Designing a nanobody against a glutathione S-transferase

How can a binder grip a surface that mixes nonpolar rings, charged side chains and exposed backbone? The nonpolar parts call for a close fit, while any polar group that is buried needs a partner to replace the water it loses. Our target, the glutathione S-transferase of Catellatospora methionotrophica, poses this problem along a helical stretch containing Pro25, Phe26, His28 and Ala29, bordered by loops and charged residues.

Target sequence: MLIYKILLPSEWAALEQAGQFDGSPFDHASGFVHLSSRDQVAATALRVFGGEPELVVVAVDPRAVTETLRWEESRDRGVFPHVYGPLLRSAVVAVYRVAGAAAVDEALPR

Starting nanobody: QVQLVESGGGSVQAGGSLRLSCAASGSISSFKAMGWYRQAPGKQRELVAAIHTSGSTGYADFVKGRFTISRDNAKNTVYLQMNSLKPEDTAVYYCKAVKILNTRTGKREDYWGQGTQVTVSS

Predicted structure:
Amino acid sequence: MLIYKILLPSEWAALEQAGQFDGSPFDHASGFVHLSSRDQVAATALRVFGGEPELVVVAVDPRAVTETLRWEESRDRGVFPHVYGPLLRSAVVAVYRVAGAAAVDEALPR
Amino acid sequence: QVQLVESGGGSVQAGGSLRLSCAASGSISSFKAMGWYRQAPGKQRELVAAIHTSGSTGYADFVKGRFTISRDNAKNTVYLQMNSLKPEDTAVYYCKAVKILNTRTGKREDYWGQGTQVTVSS
Repeated sequence: MLIYKILLPSEWAALEQAGQFDGSPFDHASGFVHLSSRDQVAATALRVFGGEPELVVVAVDPRAVTETLRWEESRDRGVFPHVYGPLLRSAVVAVYRVAGAAAVDEALPR
Repeated sequence: QVQLVESGGGSVQAGGSLRLSCAASGSISSFKAMGWYRQAPGKQRELVAAIHTSGSTGYADFVKGRFTISRDNAKNTVYLQMNSLKPEDTAVYYCKAVKILNTRTGKREDYWGQGTQVTVSS
């Protein structure tokens, strides 16, 4: 099943330019890139990005990040996918531009 | 080796404010990111706020809107302004700095301060 990263539009632009995403400020300080399962991504968008007017949600094939992917407990919210390394553009299989956190669930395939 | 020294901790009533400082012995512009973690007794250390070398910031959801991370490159210092403090914010707060050794692999070196106690009474 695909995993998802919620990006700011500026972060997506930087990913396209550089060919990889190294992490948000929070990702860098944590030591890994925070991603979400399909069942987690809408709640994460509301929790973390509720004030943002536009988001870019990218779908990642977990087979493209097998060597760095770990599923780890996050506080009291369950087990989340964490990527311990950069997220290459080539690992991104779909891109969704979304008009805010509340629109994320509807914008993504089931 | 770079040293990080936190200061500004103390005791405060709920609703109050504190400002933490993290002074680095070297230039903070060499770090990809700096951040604040906290650890309450019996709990795991958790990331609270982060600032990227570009100036971009990020926050844990449980502090968003109440805490502000900032930096002063000339003083080699990162700050955490903590407002509207709650008893659940009681913890030892640690400064962390991250240096990226290889951007292709993400290989990194982490530096930690020794912590400063924050106590919020009801």

All structures here are computed, and each effect comes from comparing modelled interfaces rather than from measurement. Residues are numbered sequentially along each chain, not by an antibody scheme. Every edit is in the binder, and each mutant is made from and compared with the template, the best design so far.

1. Tyr59Gly and Arg108Lys alter a CDR2 residue that grazes target Phe26 and a CDR3 residue that hydrogen bonds to the backbone of target His28 and rests on target Gly31. The pair is predicted to be deleterious. Gly59 remains marginal, and Lys108 keeps the packing but loses the bond. Lysine preserves the charge, so the reach and shape of arginine's guanidinium group may matter.

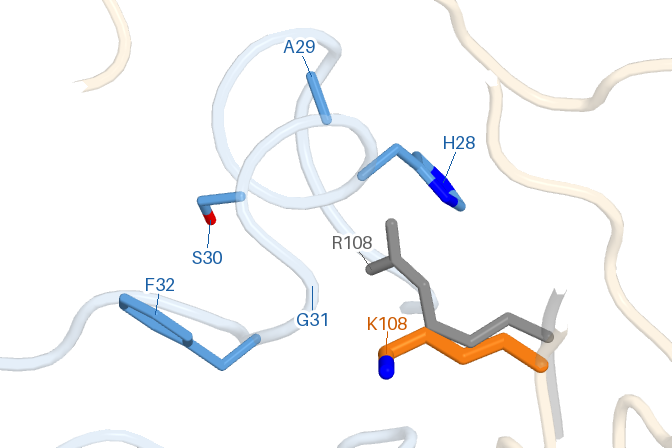
Arg108Lys beside target His28 and Gly31, with the old side chain gray, the new one orange and target residues blue. Here and below, any dashes link polar atoms that lie close in one sampled model; the text counts only contacts that most of the models share.

2. Lys32Tyr (CDR1), Ala50Val (CDR2) and Lys96Tyr (CDR3) replace residues that, respectively, lean on target His28, lean on target Pro25 and hydrogen bond to the backbone of target Ala29. The predicted effect is strongly deleterious, and the binder cannot be placed with confidence. Three bulkier side chains may crowd the helix, but none can be singled out.

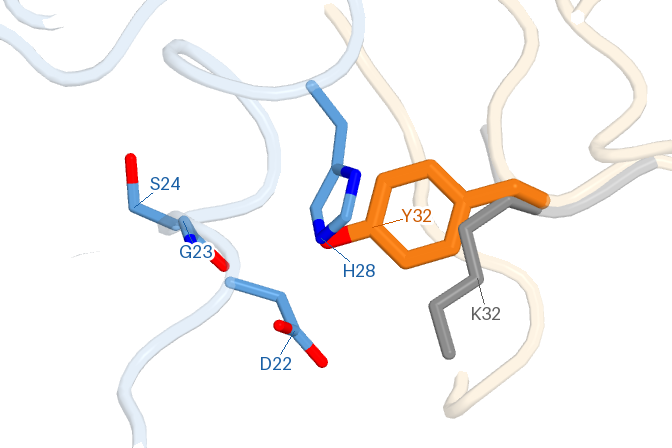
Lys32Tyr near target Asp22 and His28, with the mutant superimposed on the template's pose.

3. Ile100Thr and Thr105Gly change CDR3 residues that only brush the target, the first at His28 and the second at Gly85 and Pro86. This mutant is predicted to be strongly deleterious. Neither new residue keeps a steady contact. Binder Leu101 now lies against target Asp22, His28 and Gly31, while binder Thr103 loses its backbone hydrogen bond to target Gln20. The loop seems to rearrange, suggesting that lightly touching residues can help set its shape.

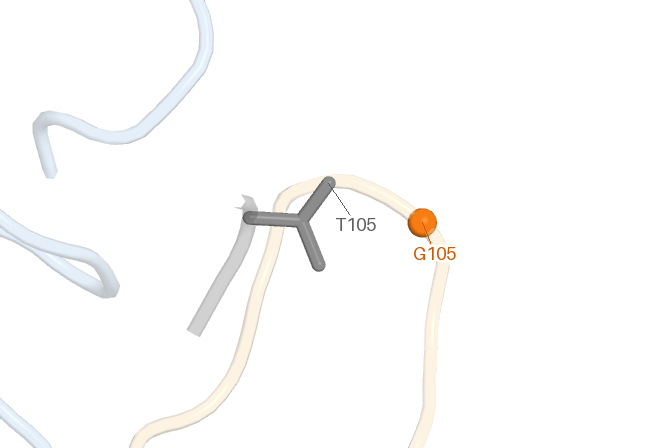
Thr105Gly, with the template superimposed on the new pose and no target residue near enough to show.

4. Phe31Leu changes a CDR1 residue with no steady target contact, and His52Ala a CDR2 residue that sits against target Pro25 and His28. Together they are predicted to be beneficial, and this mutant becomes the template. Leu31 makes no steady contact either. Ala52 keeps only the proline, which binder Ser56 now also touches. Removing the imidazole may let CDR2 settle around the proline ring, though Leu31 could contribute indirectly.

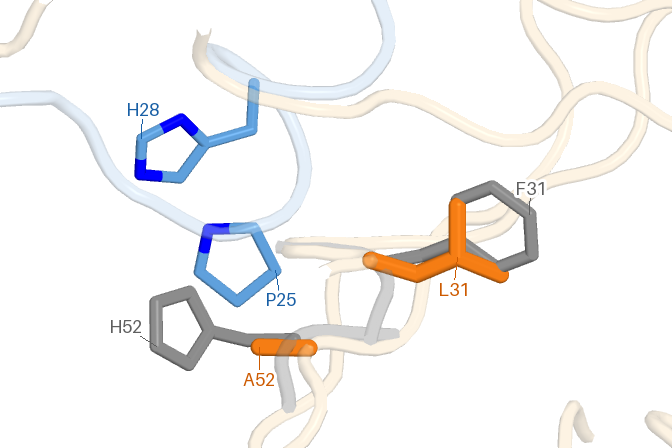
His52Ala and Phe31Leu, shown with target Pro25 and His28.

5. Ser54Asp and Ser56Arg in CDR2 come with Asp110Ser in CDR3. Of the old residues, only Ser56 has a steady contact, with target Pro25. The combination is predicted to be beneficial, and all three edits pass into the template. Arg56 stays on the proline and forms a salt bridge with target Glu11, while the other two still lack steady contacts. A long side chain offering both packing and a charged tip is a plausible source of the gain.

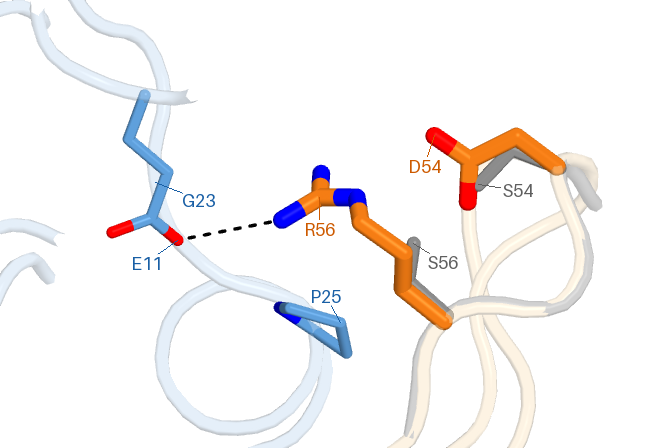
Ser56Arg and Ser54Asp, shown with target Glu11 and Pro25.

6. Arg56Ser undoes that edit at target Glu11 and Pro25, and Arg108Ser accompanies it. In this template, Arg108 hydrogen bonds to target His28 and to the backbones of target Asp22 and Gly31. A strongly deleterious effect is predicted. Ser56 hardly reaches the proline, and Ser108 has no steady contact. Serine is probably too short for either role, although the two losses cannot be weighed separately.

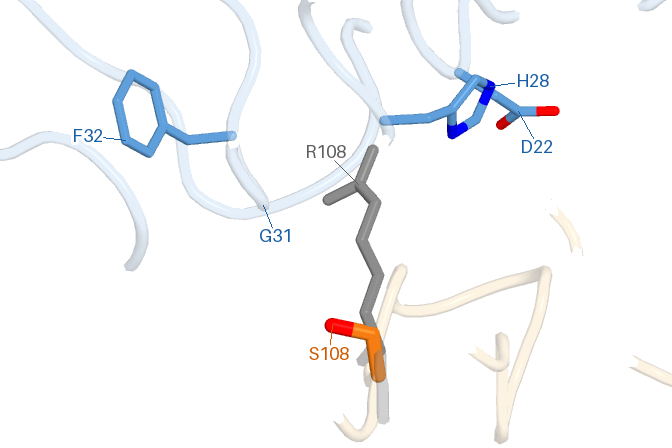
Arg108Ser near target Asp22, His28 and Gly31.

7. Lys96Tyr and Arg108Glu replace the hydrogen bond donor to the backbone of target Ala29 and the partner of target Asp22, His28 and Gly31. They are predicted to be strongly deleterious, leaving no reliable model of the complex. Backbone carbonyls need donors, and a charged glutamate offers none and may be repelled by target Asp22. Tyr96, also present in mutant 2, may add to the harm.

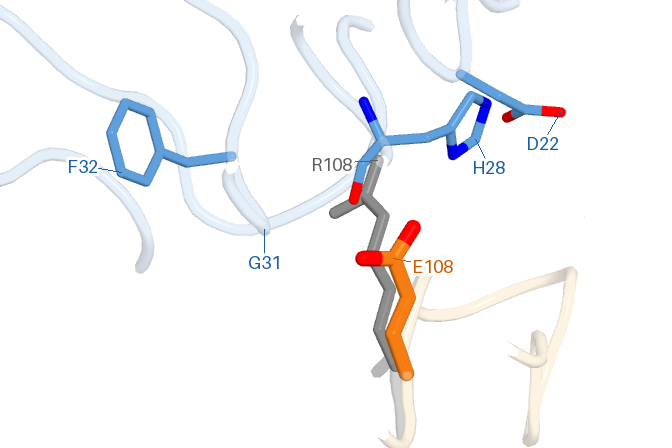
Arg108Glu beside target Asp22, His28 and Gly31.

8. Ala33Val enlarges a CDR1 residue that just grazes target Pro25, His28 and Ala29, while Ile100Leu reshapes one that now rests on target His28. The prediction is beneficial, and both edits join the template. Val33 packs against all three helix residues, and Leu100 lies against target Asp22. Valine's two extra methyl groups likely fill a gap over the helix, though the leucine may share the credit.

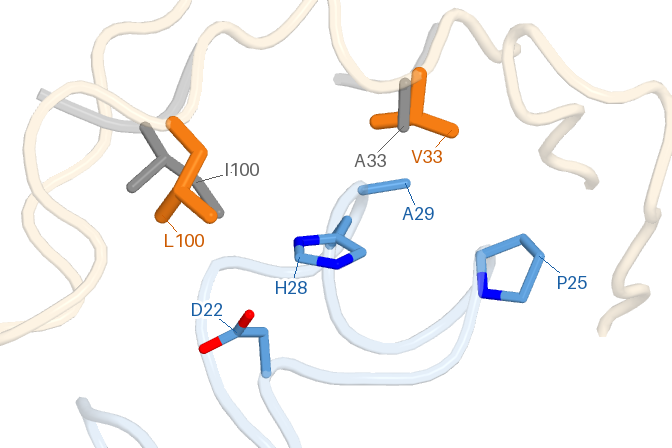
Ala33Val and Ile100Leu, shown with target Asp22, Pro25, His28 and Ala29.

9. Tyr59Thr and Leu100Tyr exchange residues that brush target Phe26 and rest on target Asp22, respectively. This pairing is predicted to be deleterious. Thr59 stays marginal. Tyr100 packs against target His28 and hydrogen bonds to it, but binder Arg108 loses its bonds to that histidine and to the backbone of target Asp22. Binder Arg38 also lies close to the like-charged target Arg75. The tyrosine may compete with Arg108, gaining a bond at the expense of better ones.

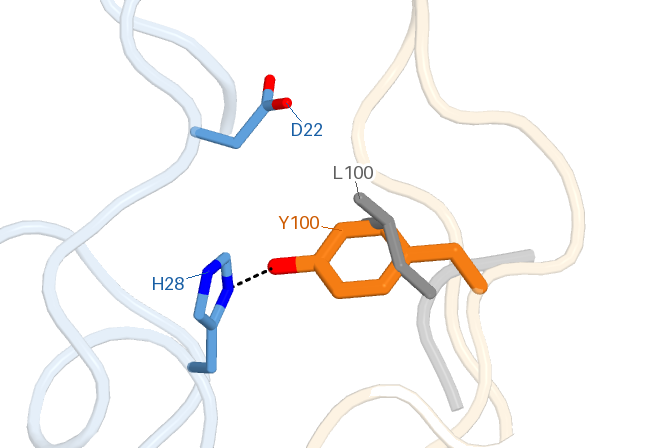
Leu100Tyr beside target Asp22 and His28.

10. Thr103Leu alters the residue whose backbone bonds to target Gln20, and Arg108Lys the partner of target Asp22, His28 and Gly31. The two are predicted to be deleterious. Leu103 keeps the backbone bond, but Lys108 merely rests on the histidine. Binder Leu100 leaves target Asp22, and binder Arg38 again nears target Arg75. The lost arginine bonds are the likeliest cause.

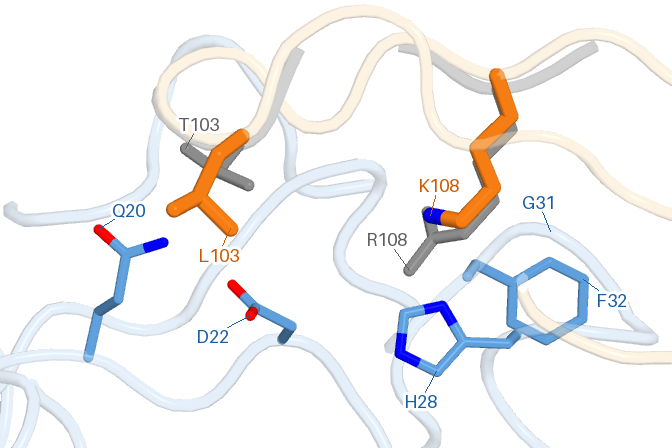
Arg108Lys and Thr103Leu, shown with target Gln20, Asp22, His28 and Gly31.

11. Thr105Ser trims a residue that skims target Tyr84, Gly85 and Pro86, while Arg108Lys again replaces the partner of target Asp22, His28 and Gly31. Here the predicted effect is deleterious. Ser105 remains peripheral, Lys108 keeps only its packing on the histidine, and binder Leu100 slips off the aspartate. The same pattern with a different companion edit suggests that one amino group cannot replace a guanidinium able to bridge several acceptors.

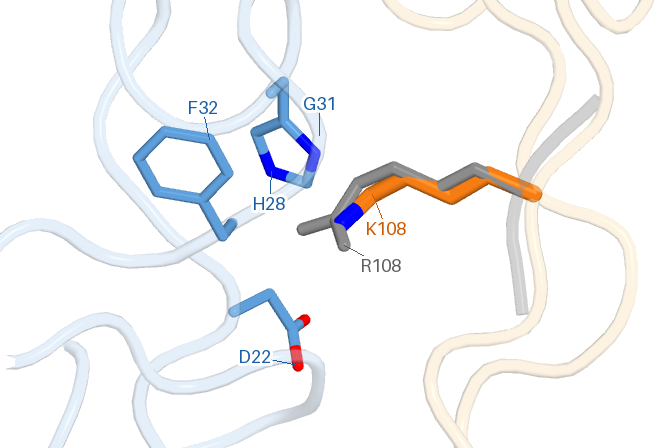
Arg108Lys near target Asp22, His28 and Gly31.

12. Val33Phe, Gly106Phe and Arg108Ile act at three places on the target: the helix at Pro25, His28 and Ala29, a light contact with Gly85 and Pro86, and the bonding site at Asp22, His28 and Gly31. The set is predicted to be strongly deleterious, and no dependable pose emerges. The rings may be too large, and an isoleucine side chain cannot hydrogen bond, but the causes are not separable.

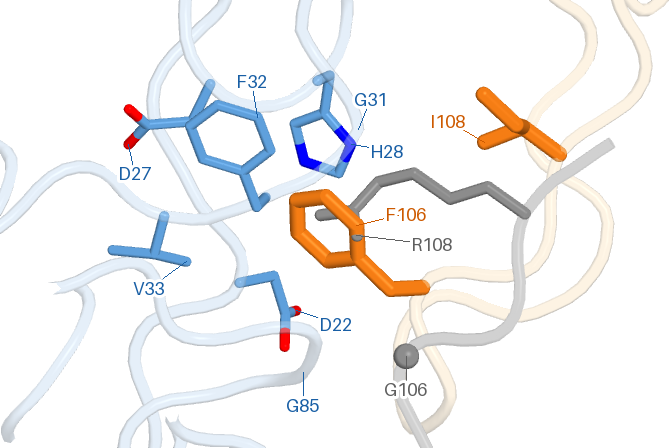
Gly106Phe and Arg108Ile, shown with target Asp22, His28, Gly31 and Gly85.

13. Thr103His and Thr105Leu replace the backbone partner of target Gln20 and the residue skimming target Tyr84, Gly85 and Pro86. The mutant is predicted to be deleterious. His103 keeps the backbone bond and adds hydrogen bonds to target Gln20 and Asp22, Leu105 stays peripheral, and binder Leu100 loses its hold on the aspartate. The contacts do not readily explain the result, though exposed hydrogen bonds often gain little over bonds to water.

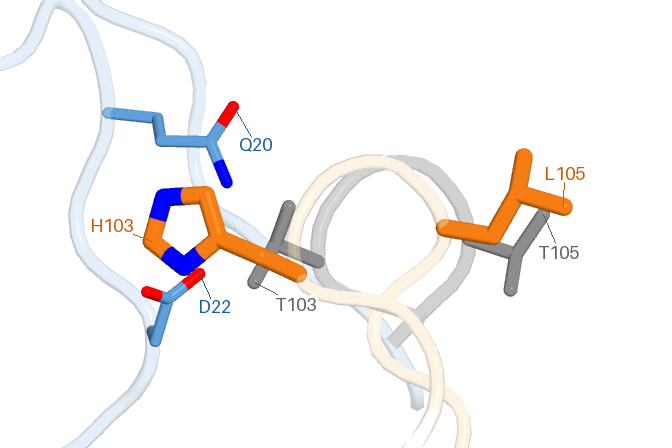
Thr103His and Thr105Leu, shown with target Gln20 and Asp22.

14. Val98Ile, Arg104Tyr and Gly106Ser change CDR3 residues with only glancing contacts: the first with target His28 and Ala29, the second with target Pro86, and the third with target Gly85 and Pro86. Their joint effect is predicted to be deleterious. Ile98 packs on the alanine, Tyr104 stays marginal, and Ser106 bonds to target Asp22 while resting on target Gly85 and Pro86. However, binder Val33 leaves target Pro25 and binder Leu100 leaves the aspartate. The added bulk may displace more useful packing.

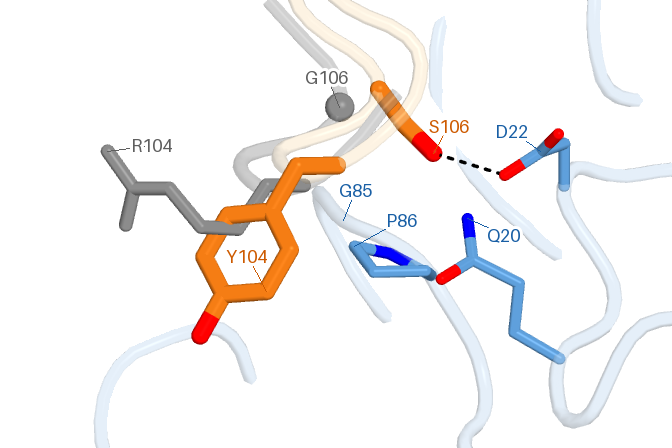
Gly106Ser and Arg104Tyr, shown with target Gln20, Asp22, Gly85 and Pro86.

15. Lys32Leu and Thr103Leu replace a residue lying against target His28 and the backbone partner of target Gln20. The prediction is strongly deleterious. Leu32 scarcely reaches the histidine, and Leu103 has no steady contact. Binder Leu100 leaves target Asp22, and binder Arg108 loses its bonds to the backbones of target Asp22 and Gly31. Because Leu103 keeps its bond in mutant 10, the loss of Lys32, alone or in this combination, may be what unsettles CDR3.

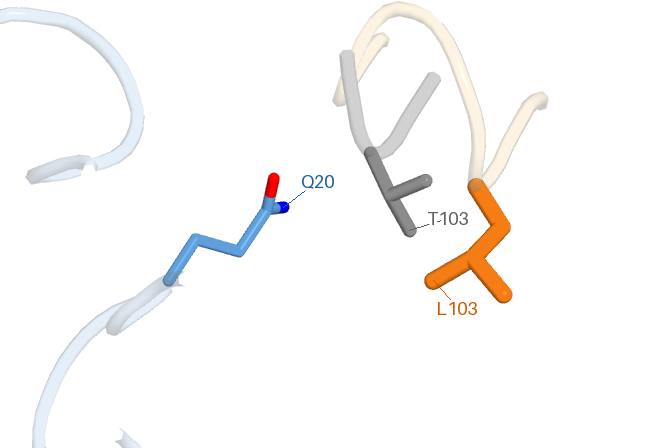
Thr103Leu beside target Gln20.

16. Tyr59Pro and Arg104Pro change residues that brush target Phe26 and Pro86, respectively, and Arg108Tyr changes the partner of target Asp22, His28 and Gly31. These edits are predicted to be strongly deleterious, and the binder shifts. Pro59 meets target Phe26 and His34, Pro104 has no steady contact, and Tyr108 lies on target Pro25 and His28 without the arginine's bonds. Binder Lys32 and Val33 leave the histidine for the start of the helix. Losing the arginine anchor, along with the backbone constraints of two prolines, plausibly explains the slide.

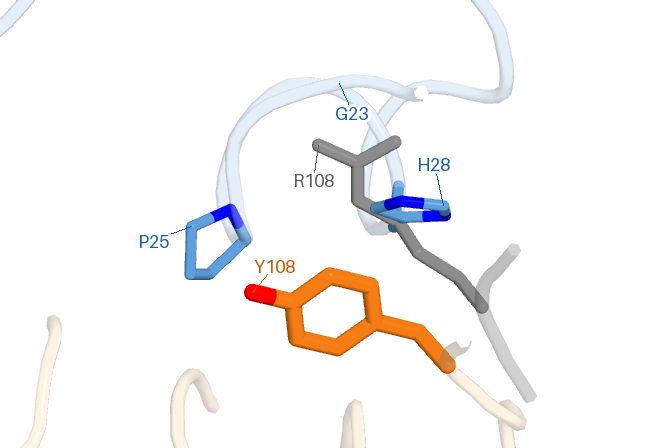
Arg108Tyr near target Pro25 and His28, with the template superimposed on the new pose.

The best design is mutant 8, which carries Phe31Leu, Ala33Val, His52Ala, Ser54Asp, Ser56Arg, Ile100Leu and Asp110Ser. Its interface is modelled with confidence, and the edits together are predicted to be strongly beneficial relative to the start.

Final nanobody: QVQLVESGGGSVQAGGSLRLSCAASGSISSLKVMGWYRQAPGKQRELVAAIATDGRTGYADFVKGRFTISRDNAKNTVYLQMNSLKPEDTAVYYCKAVKLLNTRTGKRESYWGQGTQVTVSS

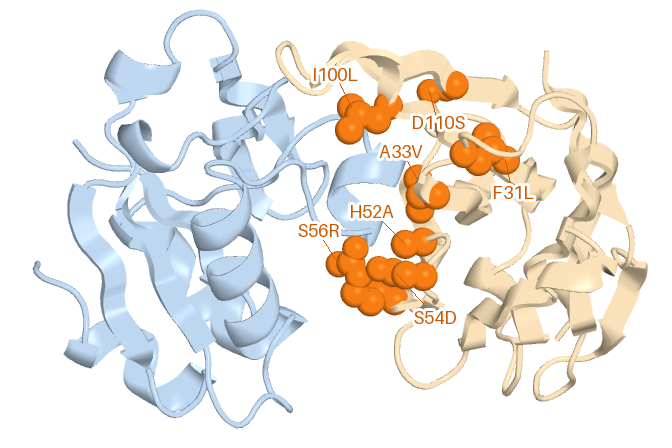
The final complex, with the target pale blue, the binder pale orange and side chains that differ from the start as orange spheres.

What does this target want? The predictions favor compact nonpolar side chains against its helix: binder Val33 over target Pro25, His28 and Ala29, and binder Ala50 and Ala52 against the proline. Binder Arg56 also rests there, though its salt bridge to target Glu11 is absent from the final model. The long side chain of binder Lys32 lies on target His28, and binder Leu100 on target Asp22.

The predictions also favor hydrogen bond donors facing the target's backbone. Binder Arg108 bridges target Asp22, His28 and Gly31, and every mutant that replaces it fares worse, although always alongside other edits. Binder Tyr37 and Lys96 bond to target Ala29, and the backbone of binder residue 103 to target Gln20. In the binder's framework, Leu47 and Ala60 cover target Phe26, and Asp61 pairs with target Arg47 and Arg77, though these positions are untested.

The models argue against replacing Arg108, even with lysine, against crowding the helix with aromatic rings, and against CDR3 edits that gain peripheral contacts while disturbing central ones.